A phenylalanine on a helix of the target, a Roadblock/LAMTOR2 domain-containing protein from a Euryarchaeota archaeon, marked a binding site that also took in the edge of a β-sheet. All structures and binding outcomes described here were computed, and none was measured.

Target sequence: MLQRLLASFCQIPGVRFATIIDKIGNELMQTYSTKRQDVSFMDFNGLLQSLNMSTKLFDMGNTDQCWIESQNGTIILCALPDEKFIGLLTGKNPNLGRLSYELSVKKDAIAQLI

Starting minibinder, 77 residues: DKTYRYAASTDRPFKVYKDPKKKDDPDNIEEVKLRIRLEVTPDPKMTEKELNKKFLFLVDEMHPEDEDAAQFLYHLN

Predicted structure:
């Protein structure tokens, strides 16, 4: 059930990779819509640690979501209970509105299963 | 219980390294444009004005000093 729910993100056009990571950045589960070697450069652990350190340093509270958008892709981190995160990577020209909607709908279902 | 959320976004150029081993080479630095969007659950006592200032400081500090982060952002662009 959880694997299928995570894999459903990759059915959204433009999404290349979806993962669930824990508080120290270990990938607990992952799914791909493209070749694994094409996204092997992704290191959510370093990104998550940098984000968490910065939000704590500036006393901004806990991160709920972070979106980093560029011309060649978008990275999304979305918080789950117990300091876990959903991580998404898209390629060029993603439908960001659909992604935001699907994330909001699926986030709660994923939270119940983990 | 209602949770206060703070959301902000900004477009900003970031300097990234093509090769993290050559940080001192000016030709090794590329400027990329990123949009950063952040949603956090802050202390309810924090005002929006304070959070806006902290968000801009956070974005300024998200530049890729870490080799892994620099390669990551470079490959994203």
């Amino acid at each position: 059930m959880l694997q299928r729910l995570l894999a459903s993100f990759c059915q959204i056009p433009g999404v290349r990779f979806a993962t669930i990571i824990d508080k120290i950045g270990n990938e607990l589960m992952q799914t791909y819509s493209t070749k694994r070697q094409d996204v092997s450069f992704m290191d959510f652990n370093g990104l998550l640690q940098s984000l968490n350190m910065s939000t704590k340093l500036f006393d901004m509270g806990n991160t709920d979501q972070c979106w980093i958008e560029s011309q060649n892709g978008t990275i999304i981190l979305c918080a789950l209970p117990d300091e876990k995160f959903i991580g998404l990577l898209t390629g060029k020209n993603p439908n960001l509105g659909r992604l935001s909607y699907e994330l909001s709908v699926k986030k709660d279902a994923i939270a119940q299963l983990i | 219980d209602k949770t206060y959320r703070y959301a902000a976004s900004t477009d900003r150029p970031f300097k990234v390294y093509k090769d993290p081993k050559k940080k001192d080479d000016p030709d090794n630095i590329e400027e990329v444009k990123l949009r950063i969007r952040l949603e956090v659950t802050p202390d309810p006592k924090m005002t929006e004005k304070e959070l806006n200032k902290k968000f801009l400081f956070l974005v300024d500090e998200m530049h890729p000093e870490d080799e892994d982060a620099a390669q990551f952002l470079y490959h994203l662009n």

That phenylalanine, target F58, lay against K54, F57, L58 and E61 of the binder's helix. The binder's second strand paired with the target's sheet through the backbones of R35, R37, E39 and T41. Substitutions below always refer to the binder, and each variant was compared with the reference, the best design up to that point.

## Step 1: M46→D/L76→H

Loop residue M46 grazed target D59, while L76 lay against target I75 and made a backbone hydrogen bond to S70. The double substitution scored below the reference. D46 now sat near the like-charged D59, and H76 rested on target R16. Repulsion or the lost L76 contacts could have been responsible.

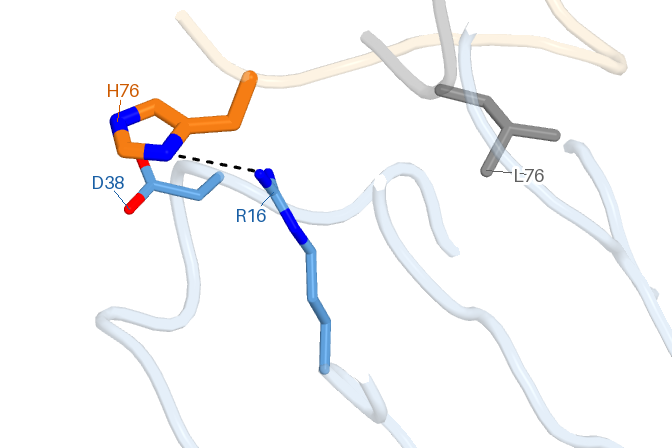
L76→H beside target R16 and D38, with the old binder laid onto the new pose, the old side chain gray, the new one orange and target residues blue. Throughout, dashed lines are the polar contacts of just the one model drawn; the description keeps to bonds found in a majority of the models.

## Step 2: F55→V

In the binder's helix, F55 made only glancing contact with target M60. Valine underperformed in silico. It still brushed M60, but binder Y6, I36 and V40 lost their packing on target M60, I68 and N62, respectively. The large ring may have helped hold the binder's strands in place.

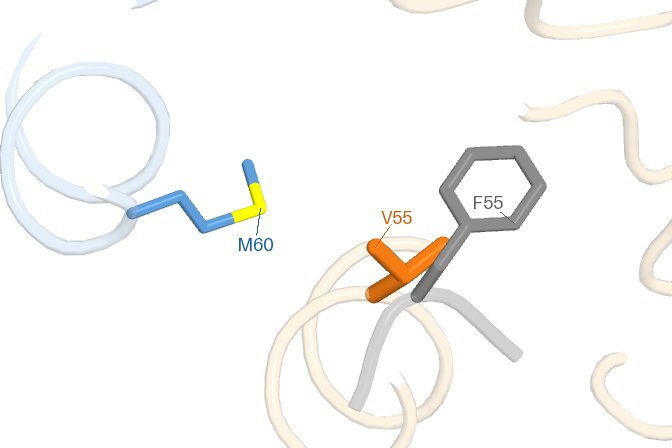
F55→V beside target M60.

## Step 3: V40→I

V40, on the pairing strand, rested against target M60 and N62. Isoleucine scored about level with the reference and was not kept. It retained both contacts and reached target T63, while binder Y6 lost M60. The site apparently tolerated a larger β-branched residue without rewarding it.

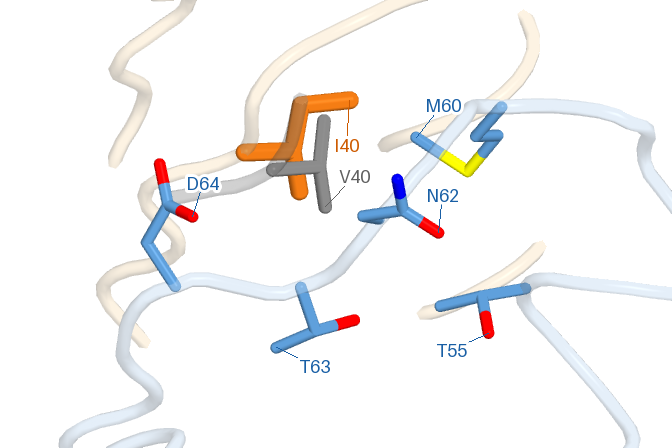
V40→I among target T55, M60, N62, T63 and D64.

## Step 4: L51→P

Helix residue L51 lightly touched target M60. Proline was expected to reduce affinity. It had no lasting target contact and, lacking an amide hydrogen, may also have disturbed the helix.

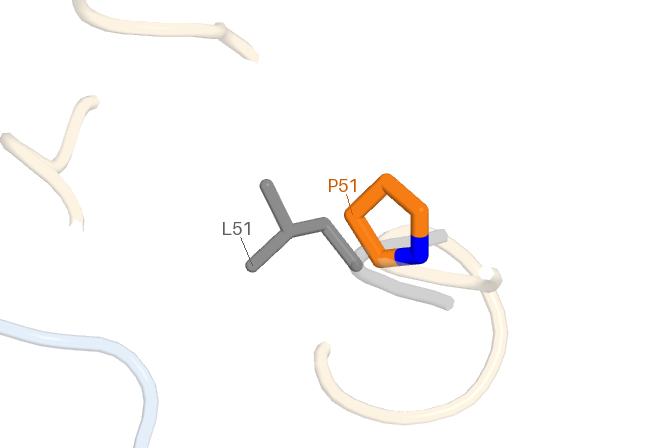
L51→P, with no target residue near enough to draw.

## Step 5: V40→P

This substitution replaced the strand valine lying against target M60 and N62. The variant scored below the reference, and no reliable bound arrangement was predicted. Proline probably distorted the strand between binder E39 and T41, whose backbones both bonded to the target.

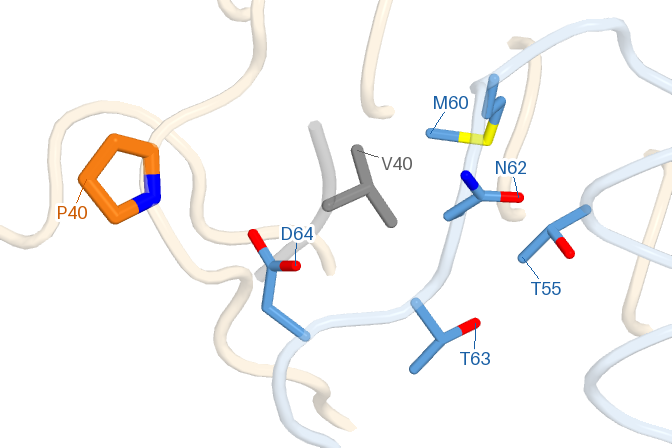
V40→P laid onto the earlier design's pose, near target M60, N62 and T63.

## Step 6: L76→Y

Near the binder's C terminus, L76 contacted target I75 and S70. Tyrosine outperformed it in silico, and this variant became the reference. The binder shifted, placing Y76 against target V39, E31 and V32 against target Q71, and L38 against target M60, though some other strand contacts disappeared. The benefit may have come from the ring's longer reach or from the repositioning as a whole.

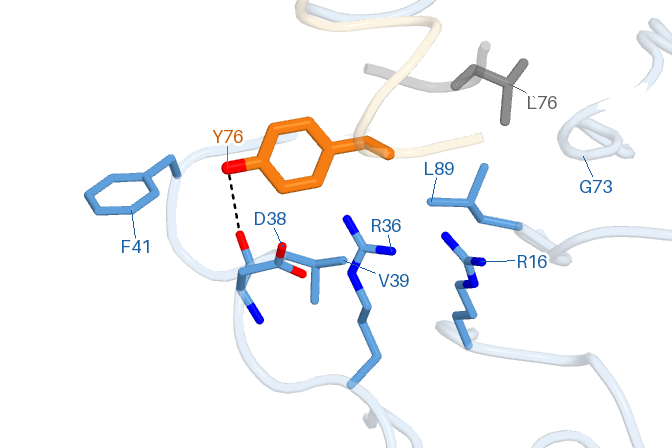
L76→Y among target residues including R16, V39, F41 and L89.

## Step 7: L34→V/Y76→L

In the reference, strand residue L34 lay on target I68, and Y76 on target V39. The pair scored above that design and was carried forward. The binder moved again: V34 only skimmed target I68, E69 and S70, the restored L76 met target L89, and R35 and E39 gained packing on target E69 and Q65. Since only L34→V now separated the design from the start, valine accounted for the net gain, perhaps because a smaller, strand-favoring residue let the sheets settle together.

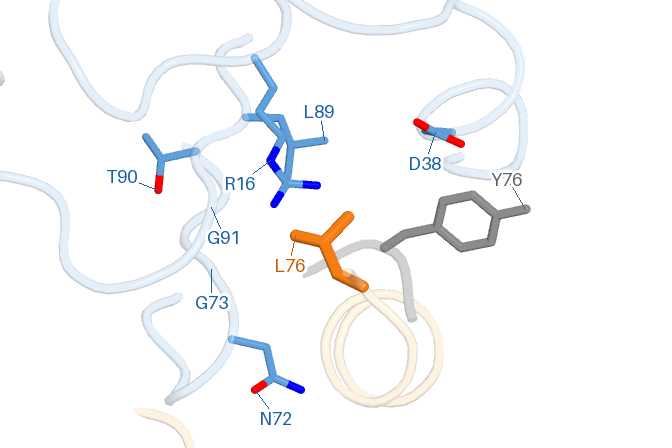
Y76→L near target R16, G73 and L89.

## Step 8: F72→L/L76→E

Helix residue F72 nestled against target M42 and L89, and L76 also touched L89. Replacing both was expected to reduce affinity greatly. The binder shifted, and neither new residue held a target contact. Shrinking one side chain and charging the other probably left this hydrophobic patch uncovered, although their effects could not be separated.

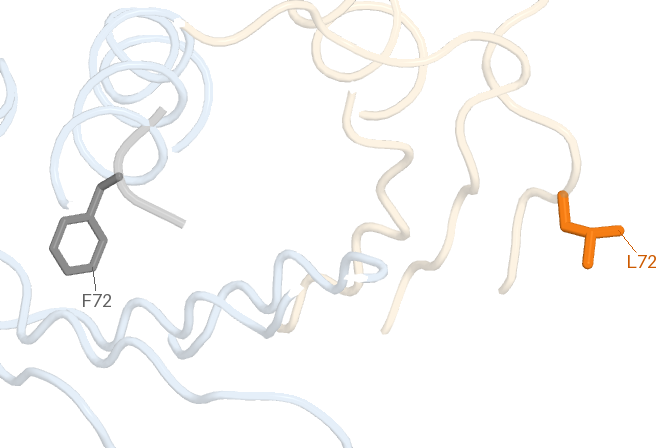
F72→L, with the old binder laid onto the new pose and no target residue within drawing range.

## Step 9: P44→K

P44 occupied a loop with no persistent target contact. Lysine left predicted affinity essentially unchanged, so the reference stood. K44 likewise stayed clear of the target, which probably explained the tolerance, although binder T41 lost a backbone hydrogen bond to target D64.

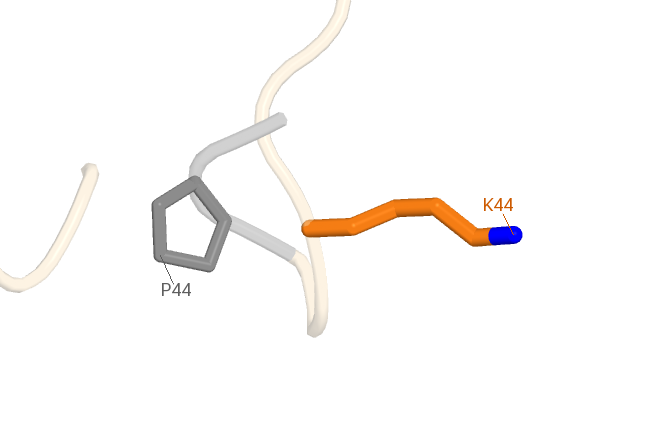
P44→K, with no target residue close enough to show.

## Step 10: F57→K

The ring of helix residue F57 leaned on target F58. The lysine variant scored far below the reference. K57 did not engage the target, and contacts rearranged elsewhere, with binder Y6 leaving target M60. A flexible, charged chain was presumably a poor replacement for packing between aromatic rings.

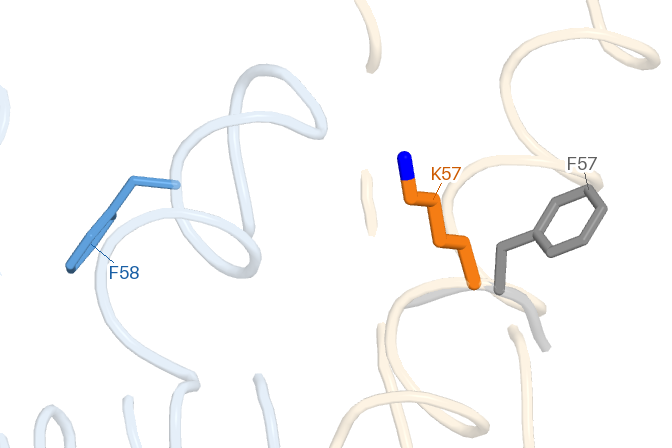
F57→K beside target F58.

## Step 11: P42→S/E65→T

P42, at the end of the pairing strand, grazed target M60 and G61, while helix residue E65 lay against target S50. Together the substitutions underperformed in silico. S42 gained a hydrogen bond to the M60 backbone, but T65 lost S50, and other packing on target M60 and I68 fell away. Those losses may have outweighed the new bond.

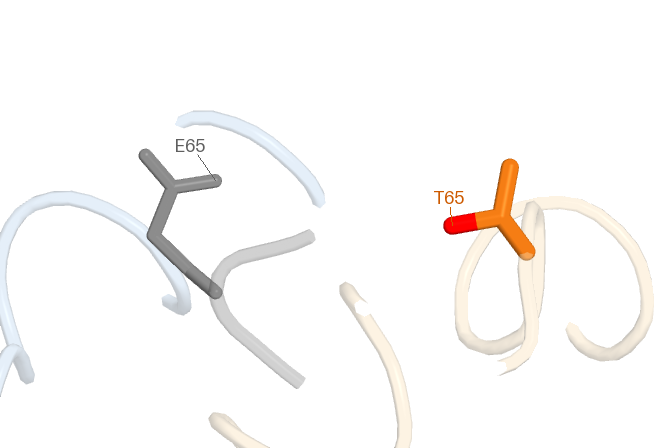
E65→T, with the old binder laid onto the new pose and no target residue near enough to draw.

## Step 12: R37→P/F72→N

Strand residue R37 both packed against target W67 and paired with its backbone, and F72 covered target M42 and L89. This variant underperformed severely in silico and could not be placed on the target with confidence. Proline cannot donate a backbone hydrogen bond, and asparagine suits a hydrophobic patch poorly, so either might have done the damage.

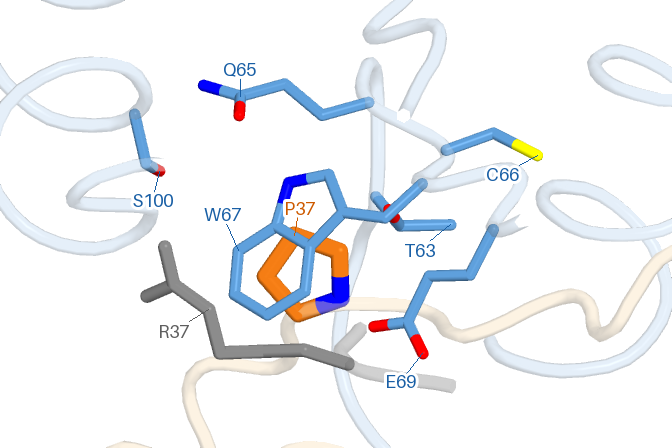
R37→P near target Q65, C66, W67 and E69.

## Step 13: F55→L

F55 lay at the fringe of the interface, just reaching target M60. Leucine scored far below the reference. Although L55 packed more closely on M60, binder Y6, I36 and E61 lost contact with target M60, I68 and F58, respectively. As with valine, the scattered losses suggested that phenylalanine supported the binder's own shape.

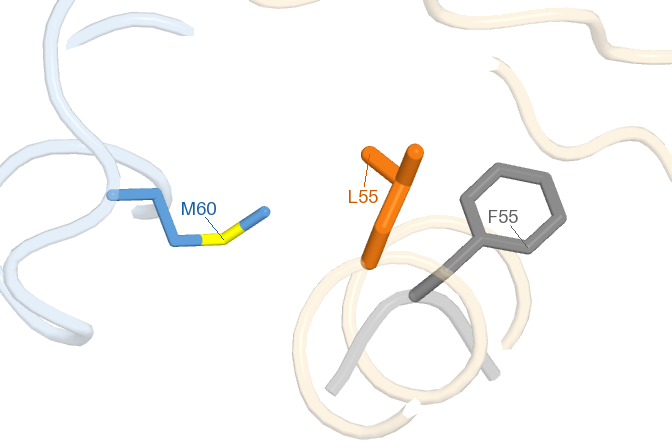
F55→L beside target M60.

## Step 14: P42→S/D66→L

P42 skimmed target M60 and G61, and helix residue D66 scarcely reached target I68. The pair was expected to enhance affinity greatly and gave the new reference. S42 remained peripheral, whereas L66 settled onto I68. Along the helix, binder M62 gained target S50 and L51, and E61 gained target L57. Exchanging a charge for a hydrophobic group beside I68 was the likelier cause, but neither substitution was tested alone.

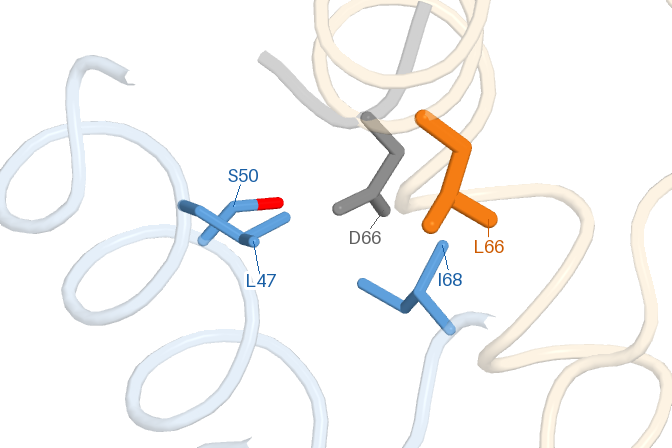
D66→L among target L47, S50 and I68.

## Step 15: F72→I/L73→S

Toward the end of the helix, F72 touched target F41, M42 and L89, while L73 touched target S70, G73 and I75. The variant scored below the reference. I72 kept F41 and M42 but lost L89, S73 contacted only target N72 and G73, and binder Y74 lost its backbone hydrogen bond to N72. Thinner hydrophobic coverage was a plausible cause.

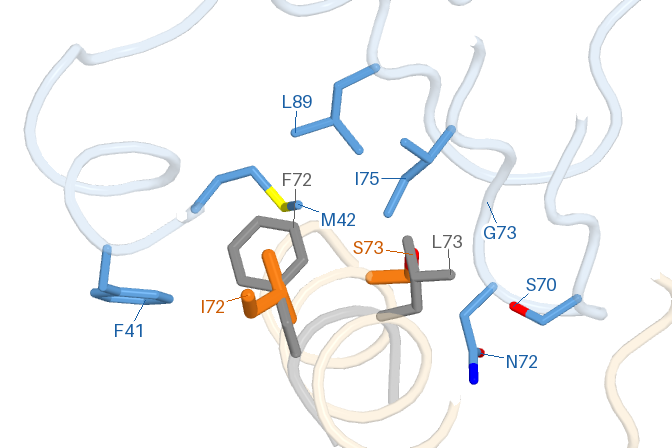
F72→I/L73→S among target F41, M42, S70, N72, G73, I75 and L89.

## Step 16: T41→S/F57→Y

Strand residue T41 hydrogen-bonded to target N62 and D64, and F57 rested on target F58. The variant performed much like the reference in silico and was not adopted. Both new residues preserved those contacts, probably because serine retained a hydroxyl and tyrosine an aromatic ring.

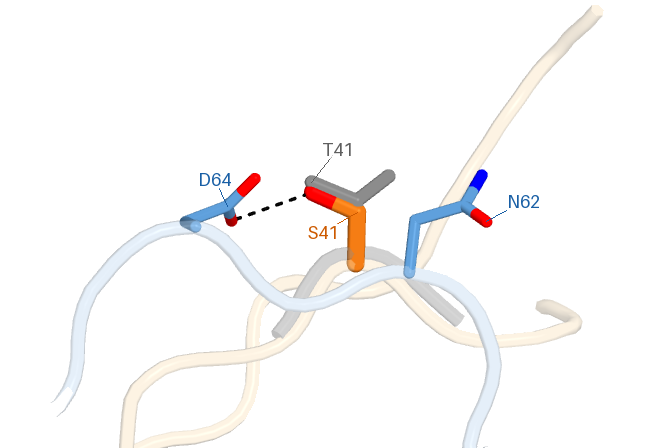
T41→S beside target N62 and D64.

## What the predictions favored

The best design came from step 14. It carried L34→V/P42→S/D66→L, scored far above the start and had a confidently predicted interface.

Its sequence: DKTYRYAASTDRPFKVYKDPKKKDDPDNIEEVKVRIRLEVTSDPKMTEKELNKKFLFLVDEMHPELEDAAQFLYHLN

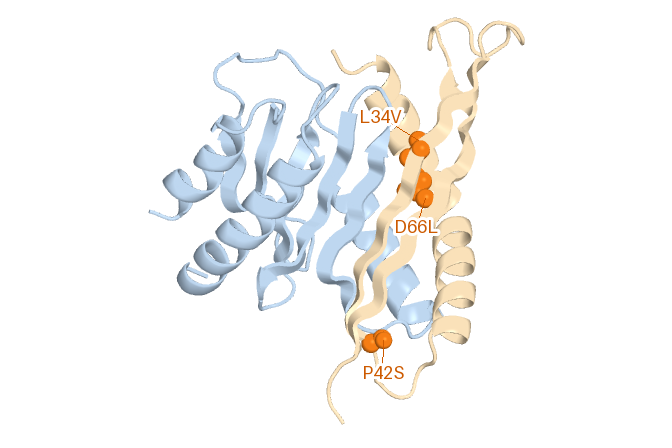
The whole final complex, with the target pale blue, the binder pale orange and side chains that differ from the start as orange spheres.

The predictions favored a regular binder strand whose positions 35, 37, 39 and 41 paired with the target backbone from N62 to E69, with valine at 34 and valine or isoleucine at 40. Beside it, they favored a largely hydrophobic helix face: an aromatic residue at 57 and leucine at 58 against target F58, methionine at 62 against target L51, and leucine at 66, introduced with serine at 42, against target I68. Binder F72, L73 and L76 completed the interface over target F41, M42, I75 and L89, and binder F55 was best retained despite its slight contact.

The predictions disfavored proline at binder positions 40 and 51, lysine at 57 and smaller aliphatic residues at 55. On the less certain evidence of paired substitutions, they also disfavored proline at 37, an acidic residue beside target D59, and smaller or polar replacements at 72 and 73.